Substitutions in a minibinder against the ribonuclease P protein component

The starting design was a 66-residue minibinder with three helices, modelled against the protein component of ribonuclease P from Eubacteriales.

Starting design: NDEDLWDKMMDLNDELHNEIEEKFGEENFEAALDYWSSIMQPIKKAGLSLKEEIKILEELIKELKQ

Target: MIMIVSLRKNNEFQRVYKKGTYKAGRYLVMYVLPNKEGINRIGIAAGKKFGNSVQRNRMKRIIREVYRVSREHMAEGYDIIFMARASVRKAKSPNNKLKAVSVPAYHEIEKEMKRLSSALGMLI

Structure prediction before any mutation:
């Protein structure tokens, strides 16, 4: 079983974001860009408005685990970003401050990652 | 710095996406996704700096809230 290889540097994230093909869903935007590494490298991004550090880390952990289970069915040789989306459909508080975003369930992310991967031609 | 700009761009991008979805409503969710994608495509093709992209995202959000 091959360990997940991660994107690390900010310029690696920006390159995939700017040059990659992408597809958006309810919970994620998935970006893919061919690389010359022969393996997939993934980045997971969650903006500060997604939630607090616990919520962001929980979302990143869910995305990583879903990817780990799904990777054997994906094309290799791509840099991939999963950008987490925040929900703002809730009513504003009396102080007009944004409320914390609910972290989606594992199965919701699993279904969406499969759909986005299929749309991007990444399923084998 | 570049990390702060990247974080700000991500937050604004998500905010724009959410504002579009609010305008379209849940019934038209898929159309909202397509609309967001059609807006972002020329922005990405233009090769803008993070500062330039941030300015555009801020203006688009302002227009949608009016």
């Amino acid at each position: 079983m091959i360990m997940i290889v991660s994107l690390r540097k900010n310029n690696e994230f920006q390159r995939v974001y700017k040059k990659g093909t992408y597809k958006a869903g309810r919970y994620l935007v998935m970006y893919v860009l061919p690389n010359k590494e022969g393996i997939n490298r993934i980045g997971i991004a969650a903006g500060k408005k997604f939630g607090n550090s616990v919520q962001r880390n929980r979302m990143k952990r869910i995305i990583r685990e879903v990817y780990r289970v799904s990777r054997e069915h994906m094309a290799e040789g791509y840099d991939i970003i999963f950008m987490a989306r925040a929900s703002v459909r809730k009513a504003k508080s009396p102080n007009n401050k944004l409320k914390a975003v609910s972290v989606p369930a594992y199965h919701e992310i699993e279904k969406e990652m499969k759909r986005l991967s299929s749309a991007l031609g990444m399923l084998i | 710095n570049d990390e702060d700009l990247w974080d700000k761009m991500m937050d604004l991008n998500d905010e724009l996406h959410n504002e579009i979805e609010e305008k379209f409503g849940e019934e038209n969710f898929e159309a909202a996704l397509d609309y967001w994608s059609s807006i972002m495509q020329p922005i990405k093709k233009a090769g803008l700096s993070l500062k330039e992209e941030i300015k555009i995202l801020e203006e688009l959000i302002k227009e949608l809230k009016q």

Binder helix 1 ran from the target helix bearing F13, Q14 and Y17, past target M83, to the basic target residues K48, K49 and R85. Helix 2 lay against the target strand carrying Y22 and A24, and helix 3 reached target Q14 and Y17. All structures and binding effects here were computed rather than measured, and may be mistaken. Each trial was made on, and compared with, the best design so far, called the current lead.

1. W6->H replaced a helix 1 tryptophan that rested against target N10, F13, Q14, Y17 and M83. Predicted affinity was far lower, and the starting design remained the current lead. The variant could not be placed reliably on the target. The smaller, more polar histidine probably could not cover the largely nonpolar patch that the indole had spanned.

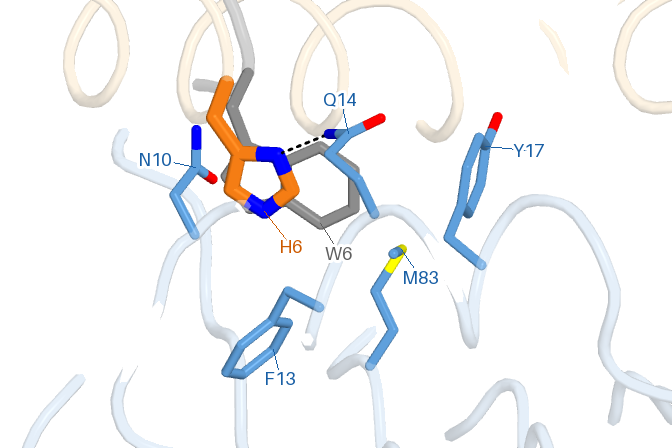
W6->H beside target N10, F13, Q14, Y17 and M83, with the old side chain in gray, the new one in orange and target residues in blue. Throughout, dashed lines are the polar contacts of just the one model drawn; a bond that most other predictions lack is treated as absent in the text.

2. M9->K, D11->E and W36->Y were made together. Binder M9 had touched target Y17, D11 had hydrogen-bonded to the backbone of target K48 and K49, and W36 had covered target Y22, A24 and V29. Computed binding went down sharply, and the set was dropped. No dependable binding mode emerged, so the loss could not be traced to any one substitution.

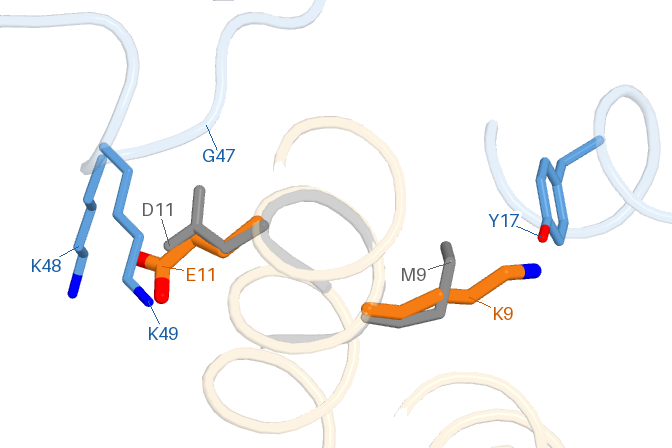
D11->E and M9->K laid onto the earlier design's pose, with target Y17, G47, K48 and K49.

3. N13->V replaced a helix 1 asparagine that hydrogen-bonded to target Y17. The modelled interface improved greatly, and the variant became the current lead. Valine itself only grazed Y17, but binder M10 now met that ring, S37 settled against target Y22, and K44 bonded to the backbone of target G20, while W6 lost target M83. A small nonpolar residue may have let the surrounding side chains seat better, outweighing the lost hydrogen bond.

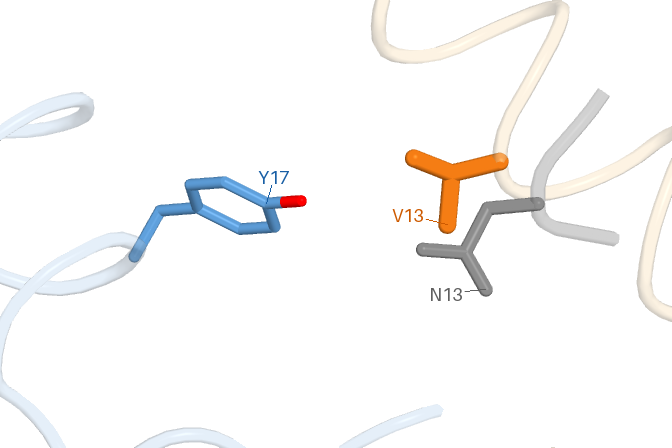
N13->V beside target Y17.

4. M9->F put an aromatic ring where a helix 1 methionine lay against target Y17. The variant came out far behind in the prediction and was set aside. Phenylalanine still touched Y17, as binder M40 now did, and E53 gained a salt bridge to target K18. However, binder M10 lost its contact with Y17, E53 its hydrogen bond to it, and L50 its contact with target Q14. The rigid ring probably crowded its neighbours.

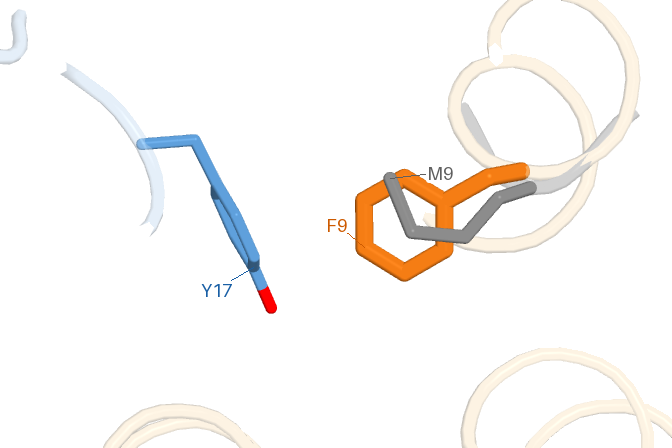
M9->F next to target Y17.

5. M10->V shortened a helix 1 side chain that contacted target Y17 and M83. Predicted affinity was essentially unchanged, and the current lead kept methionine. Valine held on to M83 and exchanged Y17 for target A45, so one nonpolar contact may have compensated for the other.

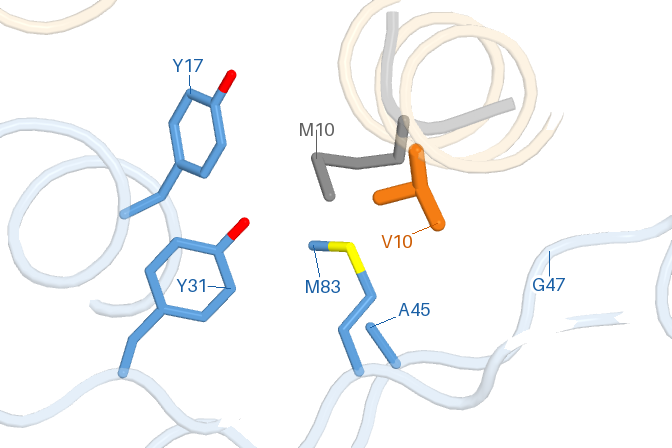
M10->V among target Y17, Y31, A45, G47 and M83.

6. W36->F changed the helix 2 tryptophan lying over target Y22, A24 and V29. Computed binding fell steeply, so tryptophan stayed. Phenylalanine retained only A24, the binder shifted on the target, and binder K44 lost its bond to the backbone of target G20. The full breadth of the indole seemed necessary to span these strands and hold helix 2 in place.

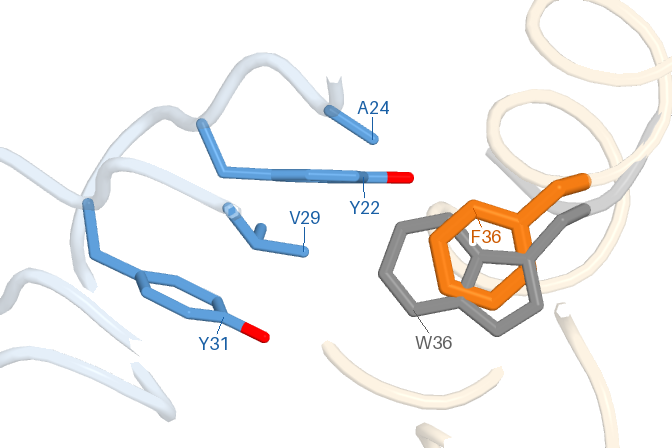
W36->F with target Y22, A24, V29 and Y31.

7. E26->K, L33->E and L48->H were combined. Binder E26, in a loop, had formed a salt bridge with target R26, L33 on helix 2 had covered target A24 and G25, and the L48 backbone had bonded to target K18. The modelled interface deteriorated badly, and none was kept. H48 preserved the backbone bond, but K26 had no lasting partner and E33 only brushed A24. Reversing a charge near arginine and putting a carboxylate on a nonpolar patch were both plausible causes.

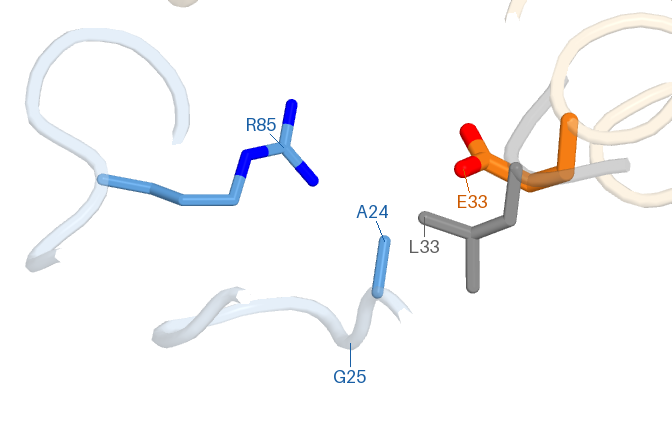
L33->E with target A24, G25 and R85.

8. L50->A trimmed a helix 3 leucine that leaned on target Q14. The substitution was expected to reduce affinity and was not adopted. Alanine made no persistent contact with the target, probably because a methyl group was too short to reach the glutamine.

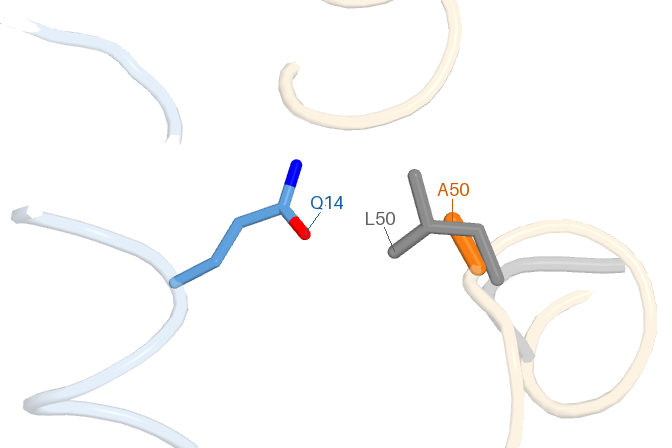
L50->A near target Q14.

9. D14->N, E21->D and E53->V altered three acidic binder residues. On helix 1, D14 had lain against target R85 and A86 and bonded to the A86 backbone, while E21 had paired with R85. On helix 3, E53 had hydrogen-bonded to target Y17. Predicted affinity was much lower, and the current lead stood. The complex was too uncertain for its contacts to be read. Removing negative charge opposite a basic surface may have contributed.

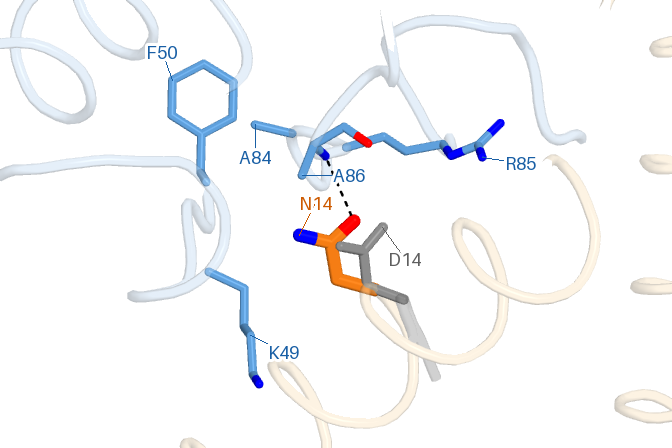
D14->N among target K49, F50, A84, R85 and A86.

10. D14->E, G25->I and L33->M came next. Binder D14 had engaged target R85 and A86, the binder's loop residue G25 had no regular target partner, and L33 had rested on target A24 and G25. This combination finished far behind in the prediction and was discarded. With no trustworthy placement of the binder, the contacts offered no explanation.

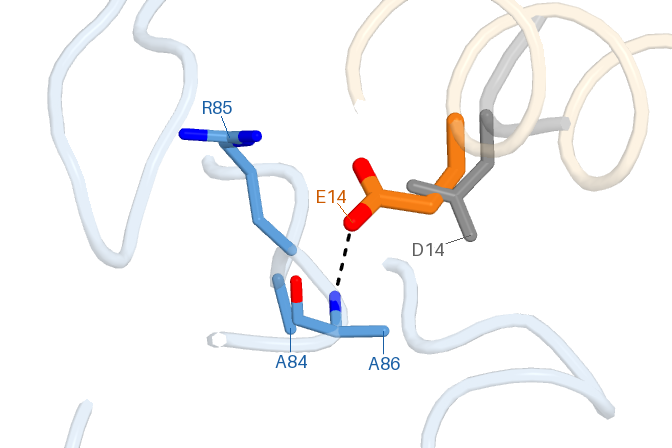
D14->E beside target A84, R85 and A86.

11. F29->E, L50->N and E53->I changed helices 2 and 3. Binder F29 had lain along target R26, L50 had touched target Q14, and E53 had both contacted and hydrogen-bonded to target Y17. Computed binding dropped heavily, leaving the current lead in place. No reliable pose was found. Each substitution reversed the polar or nonpolar character of a contact residue, so any of them could have contributed.

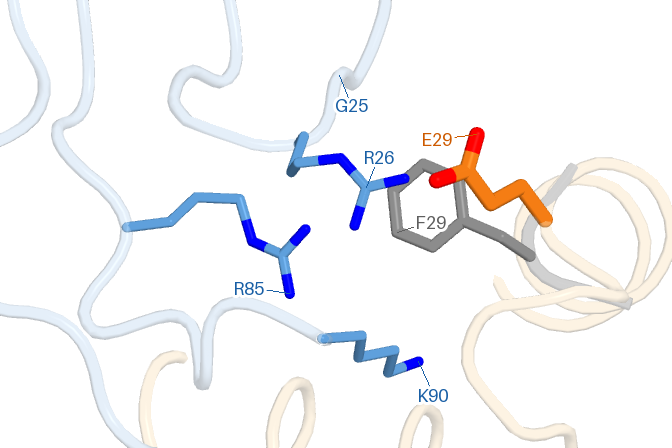
F29->E laid onto the earlier design's pose, with target G25, R26, R85 and K90.

12. E22->I, M40->H and G47->D were introduced together. Binder E22 on helix 1 had only grazed target K90, M40 on helix 2 had lightly touched target Y17 and Y22, and the binder's loop residue G47 had no stable contact. Predicted affinity was higher, and all three passed into the current lead. H40 nestled against both tyrosines and hydrogen-bonded to target Y31, D47 formed a salt bridge with target K18, and I22 made no lasting contact. Binder S37 and Q41 also adjusted their contacts with target Y22. The histidine's fit and the new charge pair were likely contributors, though neither was tested alone.

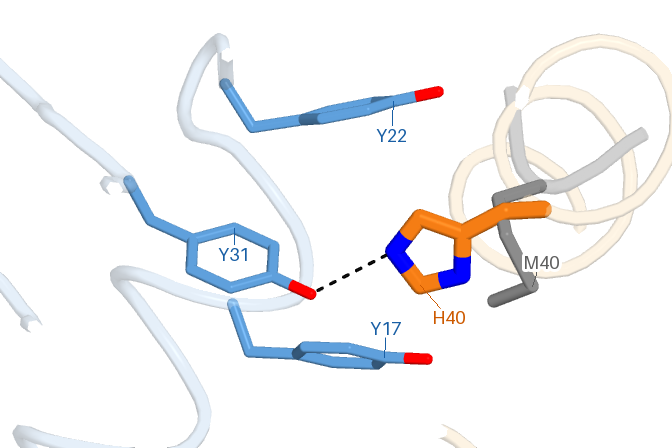
M40->H among target Y17, Y22 and Y31.

13. D14->T replaced the aspartate that sat against target R85 and bonded to the backbone of target A86. The modelled interface deteriorated, and aspartate was retained. Threonine made only glancing contact with target K49, M83, A84 and A86, although binder E15 gained contact with K49. The likely cost was the loss of the backbone hydrogen bond and of a negative charge beside R85.

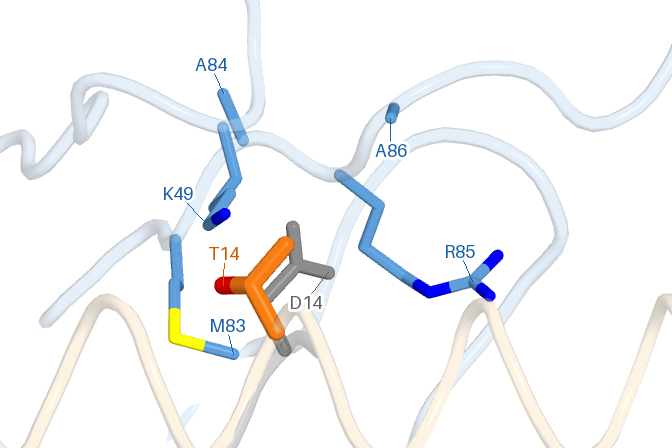
D14->T with target K49, M83, A84, R85 and A86.

14. D14->S placed a smaller hydroxyl side chain at the same site by target R85 and A86. Computed binding went down, and the current lead was unchanged. Serine merely skimmed target M83, A84 and R85, and binder S37 lost its packing against target Y22. Since serine and threonine both fell short, the missing carboxylate was a likelier cause than threonine's branching.

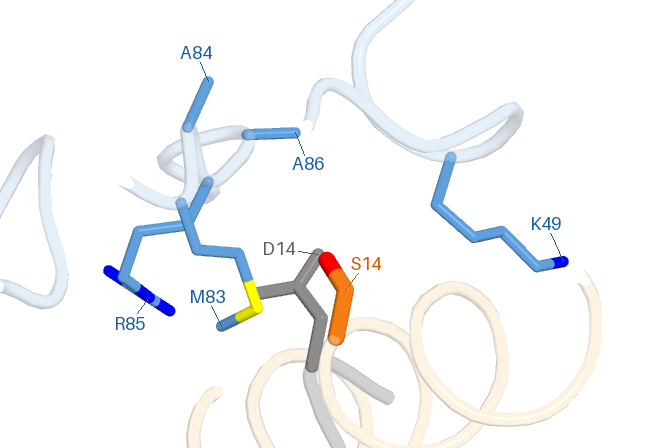
D14->S with target K49, M83, A84, R85 and A86.

15. H17->A removed a helix 1 imidazole that touched and hydrogen-bonded to target R85. The variant came out ahead in the prediction and became the current lead. Alanine hardly reached R85, but contacts formed elsewhere along the helix: binder W6 with target I81, D11 with target K49, and V13 with target Y17. Removing bulk may have let helix 1 settle closer, while binder D14, N18 and E21 still held the arginine.

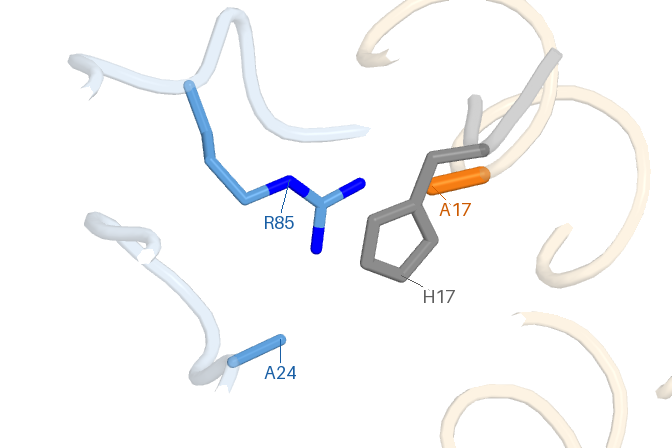
H17->A near target A24 and R85.

16. E26->Q neutralised the loop glutamate that formed a salt bridge with target R26. Predicted affinity was lower, so glutamate stayed. Glutamine found no steady partner, and a backbone hydrogen bond regained between binder Q41 and target Y22 did not make up the difference. Because glutamine and glutamate are similar in size, the result pointed to the charge itself.

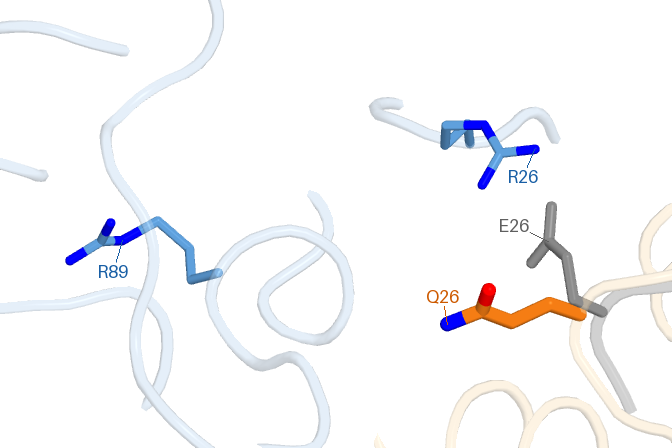
E26->Q near target R26 and R89.

17. W36->R exchanged the indole over target Y22, A24 and V29 for a positively charged side chain. The substitution was expected to reduce affinity greatly and was rejected. Arginine lost those contacts and lay close to the like charge of target R85. Binder W6 also lost target I81, although E26 gained a salt bridge to target R89. As with phenylalanine, losing the broad ring probably mattered, here compounded by repulsion.

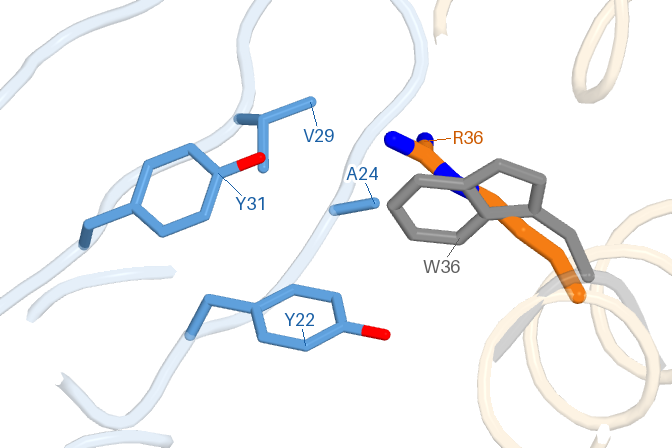
W36->R with target Y22, A24, V29 and Y31.

18. D2->S, E3->K and M9->F altered the early turns of helix 1. Binder D2 had hydrogen-bonded to target N10 through both backbone and side chain, E3 had brushed N10, and M9 had contacted target Y17. The modelled interface deteriorated severely, and the set was not carried forward. S2 still bonded to N10, K3 still brushed it and F9 met Y17, but binder M10 and V13 lost Y17 and W6 lost target I81. The resemblance to trial 4 made phenylalanine the main suspect, without clearing the other two.

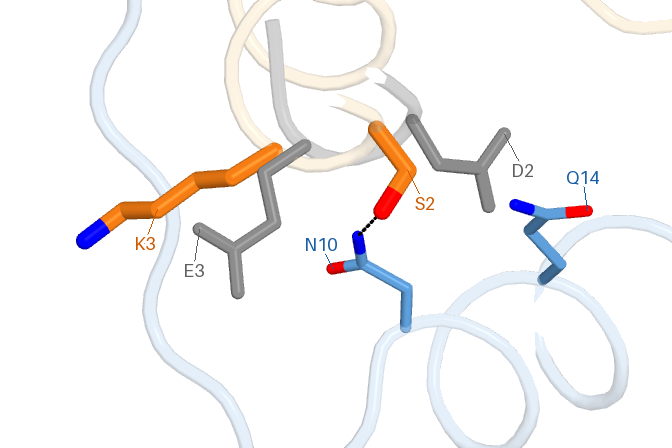
D2->S and E3->K beside target N10 and Q14.

19. N18->T changed a helix 1 asparagine that hydrogen-bonded to target R85 and the A86 backbone and touched target V88. Computed binding stayed about level, and the current lead kept asparagine. Threonine preserved the bond to R85 and touched target S87 in place of the other two partners, apparently an even trade.

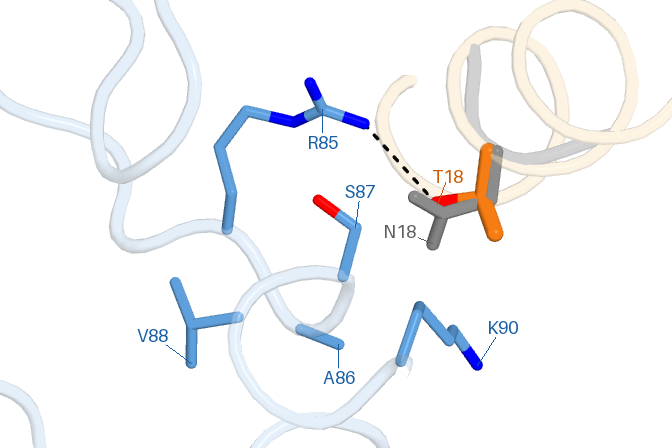
N18->T with target R85, A86, S87, V88 and K90.

The best design overall was the one from trial 15, carrying N13->V, H17->A, E22->I, M40->H and G47->D. Its predicted affinity was far higher than that of the starting design, and its interface was modelled with confidence.

Final design: NDEDLWDKMMDLVDELANEIEIKFGEENFEAALDYWSSIHQPIKKADLSLKEEIKILEELIKELKQ

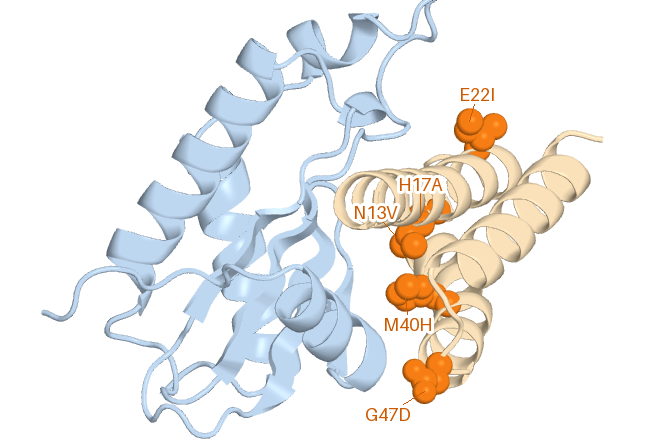
The whole final complex, with the target in pale blue, the binder in pale orange and the side chains that differ from the start as orange spheres.

Taken together, the predictions favored a binder that covered the target's exposed tyrosines and nearby nonpolar surface, with acidic residues facing the basic rim. Tryptophans at binder positions 6 and 36 appeared to anchor the interface, one against target F13, Q14 and Y17 and the other across target Y22, A24 and V29. Around target Y17, the preferred binder residues were a flexible methionine at 9 and a small nonpolar valine at 13, while position 10 accepted methionine or valine. Leucine at 50 supplied the reach to target Q14. Histidine at 40, among the tyrosines, and aspartate at 47, opposite target K18, were favored as part of a set with isoleucine at 22.

At the rim, the predictions favored aspartate at binder position 14, beside target R85 and the A86 backbone, and glutamate at 26, opposite target R26. Alanine was preferred to histidine at binder position 17, and either asparagine or threonine served at 18. The changes to avoid were shrinking either tryptophan, putting phenylalanine at 9, shortening 50, removing the charge at 14 or 26, and bringing a positive side chain near target R85. A hydrogen bond was not always worth keeping: at binder positions 13 and 17, giving one up for a compact nonpolar residue raised predicted affinity, probably by letting neighbouring residues fit more closely.